User: The target is a universal stress protein family protein from Solirubrobacter.

Target: MAAHVIVLANRTAAAPELIEALVHRGERGPIVATLVMPAGGPGTAERAVAHERLEGALMEWRRAGIKSCDGMVCDPHPLEALSEVWDPMRHDEVIVATLPGQSSRWIRADLPHAVARYTGVSVMHVVAHDPEEHVVTSPAPVHEKAPLGPLSVLAWGGRRS

Starting minibinder: NVEILPEEEILRRLREAEEEYARKMAGLNQARANGSVSEDDYQKLAHHYRNKYDLAVFMASRRATPALAAWIREQYGEIDFDAMDVGN

Computed backbone of the complex, before any changes:
Amino acid sequence: MAAHVIVLANRTAAAPELIEALVHRGERGPIVATLVMPAGGPGTAERAVAHERLEGALMEWRRAGIKSCDGMVCDPHPLEALSEVWDPMRHDEVIVATLPGQSSRWIRADLPHAVARYTGVSVMHVVAHDPEEHVVTSPAPVHEKAPLGPLSVLAWGGRRS
Amino acid sequence: NVEILPEEEILRRLREAEEEYARKMAGLNQARANGSVSEDDYQKLAHHYRNKYDLAVFMASRRATPALAAWIREQYGEIDFDAMDVGN
């Protein structure tokens, strides 16, 4: 019934661009959004910072009208973090939110592609701006890549992403 | 920063990945035989378990010396999640 959307984000979790994408997605039907936040590093201090960022982001999401949401802090590596949460029987879509290319190690490593390969579902890539810069850049739907639903039907000839 | 791990640790992680995959697939195959899972759900879960296995092998290989990583590629096949070097 509701689409279960996994959101992989760290520094961009409360960015206006991401929240707008979630609100817009919710206009096409009810969603449940789960924020997966990689910790900044392996230590207790880094996890504490990530938990504060997570709670702040979820508060902003709810304030914007995203009523069904939760989240968790996970492994510092974003693919490991995703793998801790991703359940193909429960989750339908993925949004990856990054800083712009020059500022984002996630873009330079082509993380949206790796996520699409791992999950086998369509991945929406949202590029958020540095909060200290008012640069207007709004990505159109960035990726429409892997087929939705079971990969065995659509993952022909090793095209699985 | 990705620190190289001792070879024994890499081999242990690979063994654990193999054992986990085998255990998950055994349970899934039994569930299909019992009628507890549909064919569509079987395919989704089998694919998922294989991807978790592949990711575990890939992540272990990133912590291996170049020689051990080449050996892993020979034994397990080419596994490439383009997110190498991704860290905060």

Model: Every structure and binding outcome here is predicted, not measured.

User: What comes of changing the binder's N to S at position 51, A to S at 64 and V to Q at 86?

Model: N51 packs against target Y118 and hydrogen-bonds to its backbone, A64 has no steady partner, and V86 contacts target H77, P78 and A109. Predicted binding is greatly improved, making this mutant the reference. S51 keeps asparagine's contacts, while Q86 only grazes target P76. The binder shifts, and its H47 gains hydrogen bonds to the target backbone at R117 and Y118, which may explain the gain.

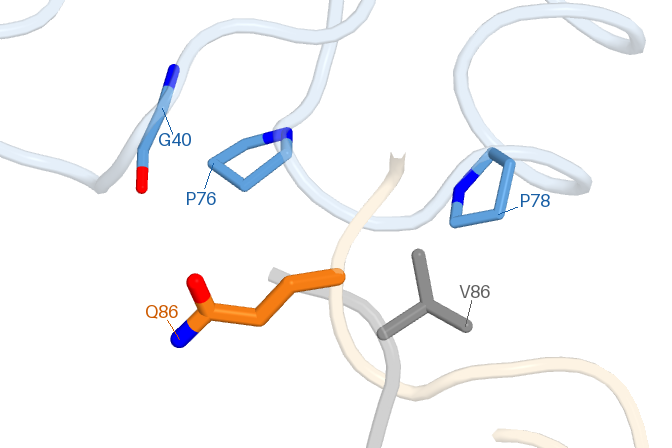
V to Q at 86 near target P76 and P78, with old side chain gray, new orange and target blue. Here and below, any dashes link polar atoms that lie close in one sampled model; the text goes by what most predictions agree on, which may be fewer bonds.

User: And S to A at position 61 with D to N at 80?

Model: S61 lacks lasting contacts; D80's backbone hydrogen-bonds to target R117. The pair is predicted to be helpful and joins the reference. Neither new residue holds the target, but binder F58 and R62 settle against target H77, so the benefit may be indirect.

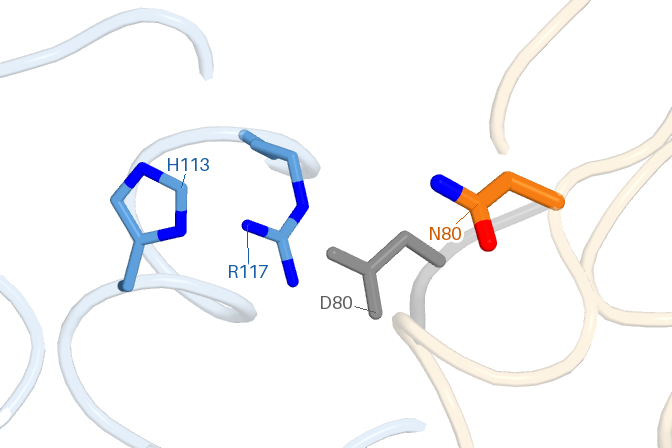
D to N at 80, beside target H113 and R117.

User: What about D to N at position 41, L to I at 45 and M to K at 59?

Model: D41 and L45 touch target M89; M59 lies against target H77 and E80. Predicted binding is sharply reduced. N41 and I45 keep their partner, but K59 loses H77, and binder Q86 loses much of its packing. Charged lysine may replace methionine poorly, though no edit is isolated.

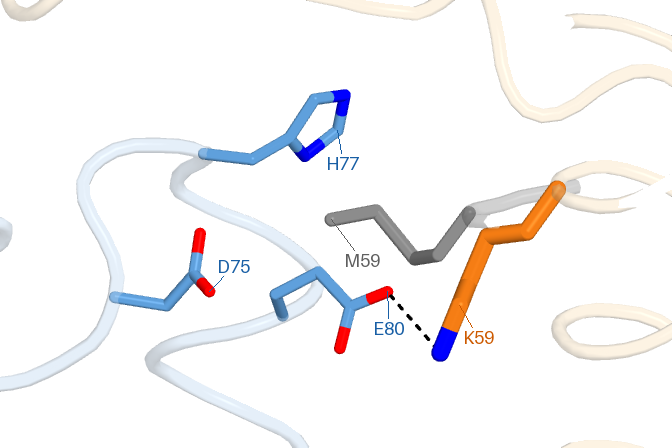
M to K at 59, with target D75, H77 and E80.

User: How about D to N at position 41, H to F at 48 and R to K at 62?

Model: On the target, D41 meets M89, H48 meets W86 and P88, and R62 meets H77. These edits are predicted to be harmful. Each replacement keeps those partners, so the contacts leave the decline unexplained.

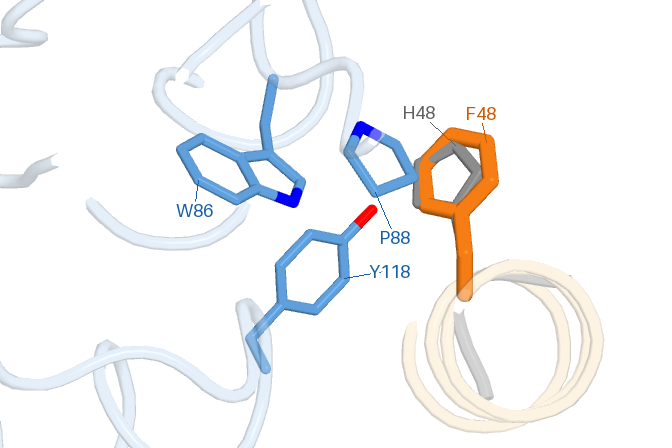
H to F at 48, with target W86, P88 and Y118.

User: Take N to L at position 1, M to L at 59 and Q to S at 86.

Model: N1 brushes target P42, M59 touches target H77 and E80, and Q86 now rests against target H77, P78, A109 and L111. Predicted binding is greatly reduced. L59 keeps its partners, but L1 and S86 have none. Serine may be too small for that patch.

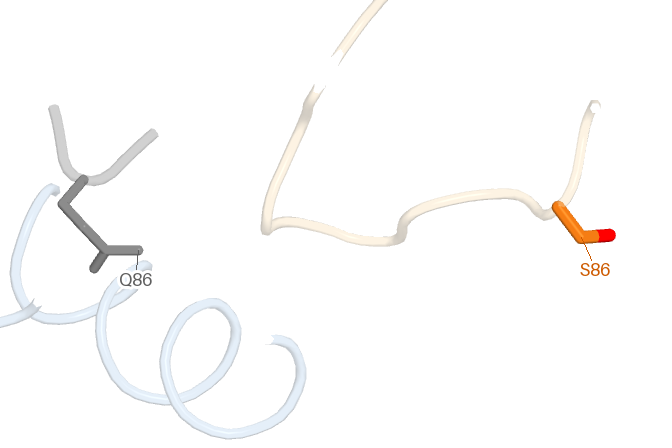
Q to S at 86, with the old binder overlaid on the new pose.

User: What about Q to A at position 43, N to D at 80 and Q to V at 86?

Model: Only Q86 has steady contacts, in that same patch. Predicted binding is improved, and this becomes the reference. V86 nestles against target P78 and L111, D80 grazes target R117, and binder D85 gains a salt bridge to target R108. Valine plausibly suits its nonpolar neighbors, suggesting the first mutant succeeds despite its glutamine.

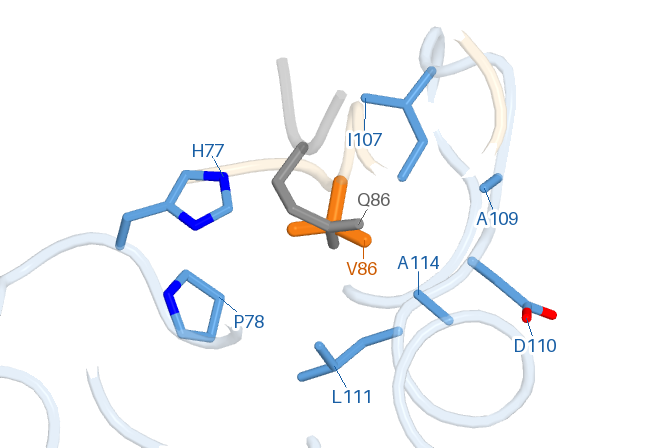
Q to V at 86, among target P78, A109 and L111.

User: And D to Y at position 80 with G to M at 87?

Model: D80 and G87 lightly touch target R117 and P78, respectively. The combination is predicted to be harmful. Y80 gains packing against target L79, R117 and Y118, but binder A83, M84 and D85 lose contacts. The added bulk may unsettle this loop.

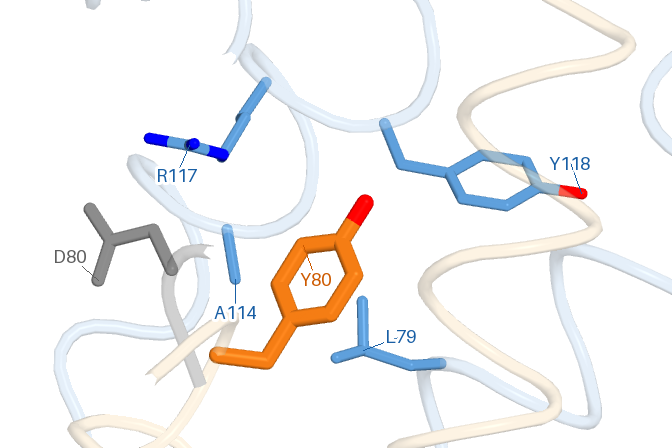
D to Y at 80, overlaid near target L79, R117 and Y118.

User: What follows from L to M at position 45 and M to E at 84?

Model: L45 leans on target M89, and M84 on target L79. Predicted binding is strongly reduced. M45 retains its contact, whereas E84 leaves L79 and skims target D110. Trading hydrophobic packing for a negative charge near another is a likely cost.

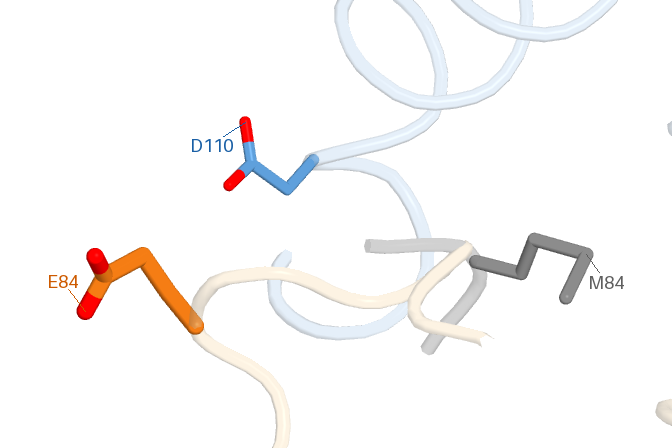
M to E at 84, overlaid near target D110.

User: Consider K to F at position 44, F to Q at 58 and V to W at 86.

Model: On the target, K44 contacts M89, F58 contacts H77, and V86 contacts P78 and L111. This set is predicted to be very harmful. No reliable arrangement emerges, so crowding by tryptophan is only a guess.

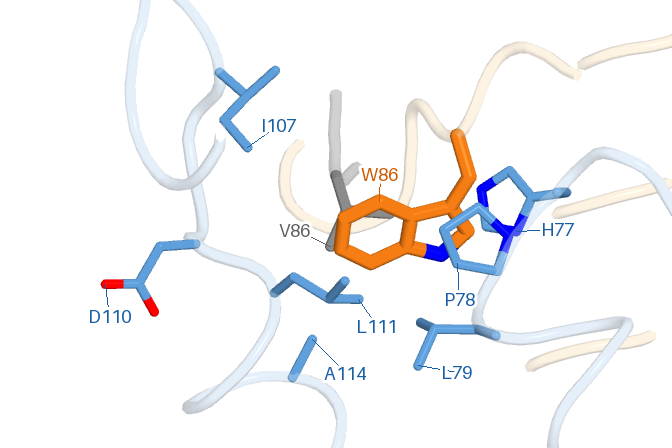
V to W at 86, placed on the reference pose near target P78 and L111.

User: How about H to N at position 47, H to I at 48 and M to Q at 59?

Model: H47 hydrogen-bonds to the target backbone at R117 and Y118; H48 touches target W86 and P88, and M59 target H77 and E80. Predicted binding is much reduced. I48 keeps its partners, but N47 loses R117, and Q59 hydrogen-bonds to E80 while leaving H77. Those losses may outweigh the new bonding.

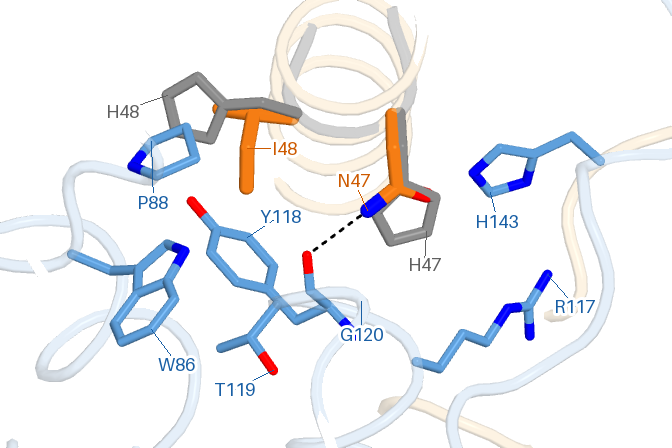
H to N at 47 and H to I at 48, overlaid near target W86, P88, R117 and Y118.

User: And F to N at position 58, R to N at 62 and D to W at 82?

Model: F58 and R62 rest on target H77; D82 skims target R108 and A109. Together the edits are predicted to be highly harmful. None of the replacements makes lasting contact, and asparagine is probably too short to cover H77.

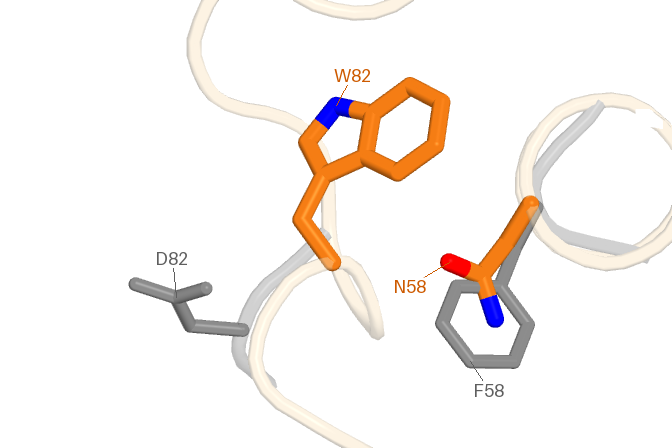
D to W at 82 and F to N at 58, with the old binder overlaid on the new pose.

User: What about K to I at position 44, K to G at 52 and L to S at 55?

Model: K44 meets target M89, K52 grazes target S83 and Y118, and L55 sits against target L79 and Y118. Predicted binding is severely reduced, with no dependable placement to inspect. Glycine may loosen the helix, and serine may forfeit hydrophobic packing.

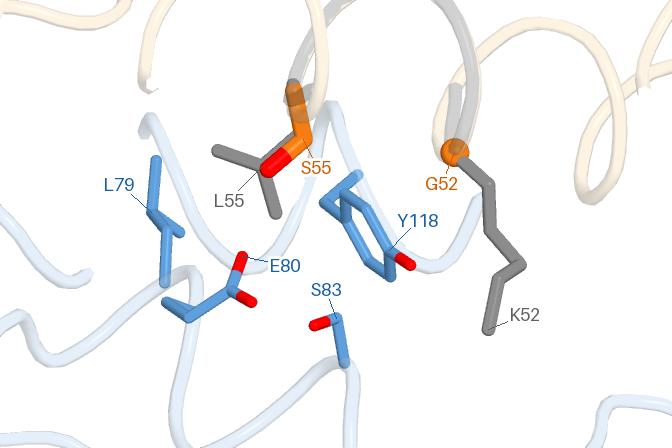
L to S at 55 and K to G at 52, on the reference pose near target L79, S83 and Y118.

User: Take K to N at position 44, H to R at 48 and D to Y at 80.

Model: K44 and H48 cover target W86, P88 and M89, while D80 brushes target R117. These edits are predicted to be very harmful. The complex is too uncertain to show why, though arginine may fit poorly where histidine's ring sits.

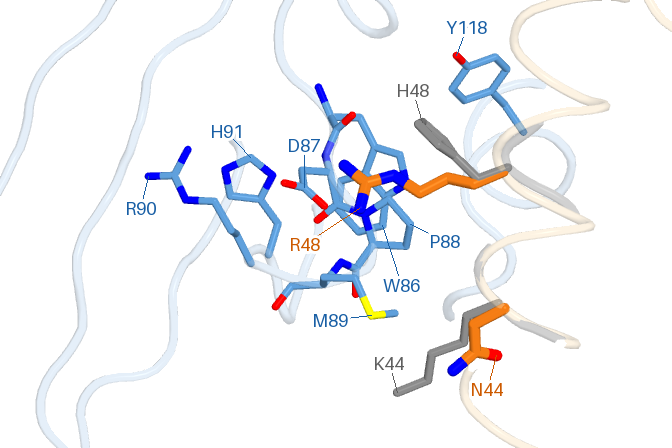
H to R at 48 and K to N at 44, on the reference pose near target W86, P88 and M89.

User: What comes of S to D at position 51, K to Q at 52 and D to N at 82?

Model: S51 lies against target Y118; K52 lightly meets target S83 and Y118, and D82 target R108 and A109. Predicted binding is greatly reduced. D51 still touches Y118, but binder H47 loses its bonds to the target backbone. A negative charge near backbone oxygens may displace the helix.

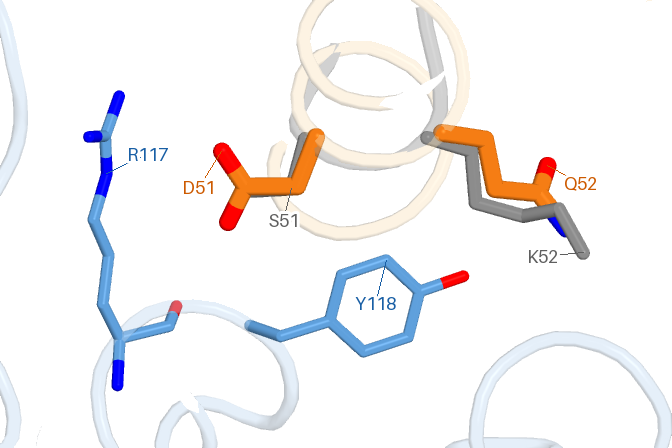
S to D at 51 and K to Q at 52, overlaid near target R117 and Y118.

User: And L to Y at position 55, F to W at 58 and D to T at 82?

Model: On the target, L55 contacts L79 and Y118, F58 contacts H77, and D82 grazes R108 and A109. The set is predicted to be strongly harmful. Y55 adds a hydrogen bond to target E80, but binder W58 and M59 disengage, and binder H48 leaves target W86. Larger rings may push the helix out of place.

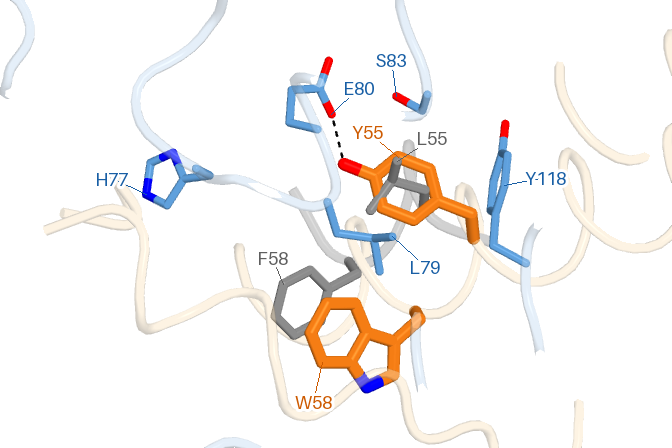
L to Y at 55 and F to W at 58, with target H77, L79, E80 and Y118.

User: Which mutant ranks highest, and what does this target want?

Model: The sixth mutant leads: NVEILPEEEILRRLREAEEEYARKMAGLNQARANGSVSEDDYAKLAHHYRSKYDLAVFMAARRSTPALAAWIREQYGEIDFDAMDVGN

Its predicted binding is greatly improved over the start. It carries Q to A at position 43, N to S at 51, S to A at 61 and A to S at 64. Of these, only S51 steadily touches the target, but none is tested alone.

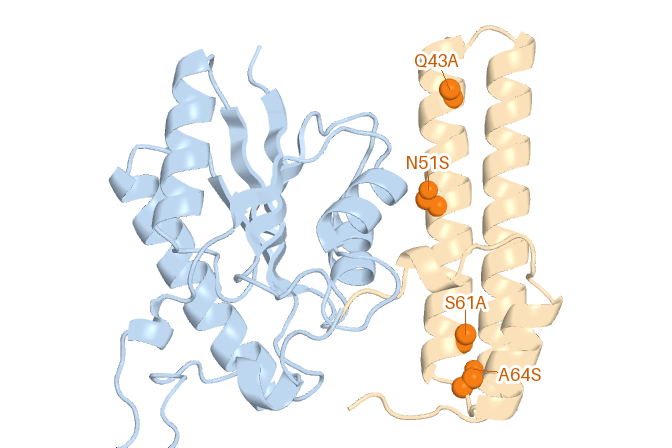
The final complex, target pale blue and binder pale orange, with changed side chains as orange spheres.

The predictions favor a binder helix with histidine at 47 bonding to the target backbone at R117 and Y118, histidine at 48 against target W86 and P88, and small, neutral serine at 51. Binder D41, K44 and L45 cover target M89, medium-sized hydrophobic L55 meets target L79 and Y118, and F58, M59 and R62 have the reach to surround target H77. In the binder's loop, they favor nonpolar M84 and V86 against target P78, L79 and L111, with acidic D85 facing target R108.

Because the edits come in groups, the cautions are tentative: the predictions disfavor charge at 51, 59 or 84, much smaller or larger side chains at 55, 58 or 86, and new contacts gained at the expense of established packing.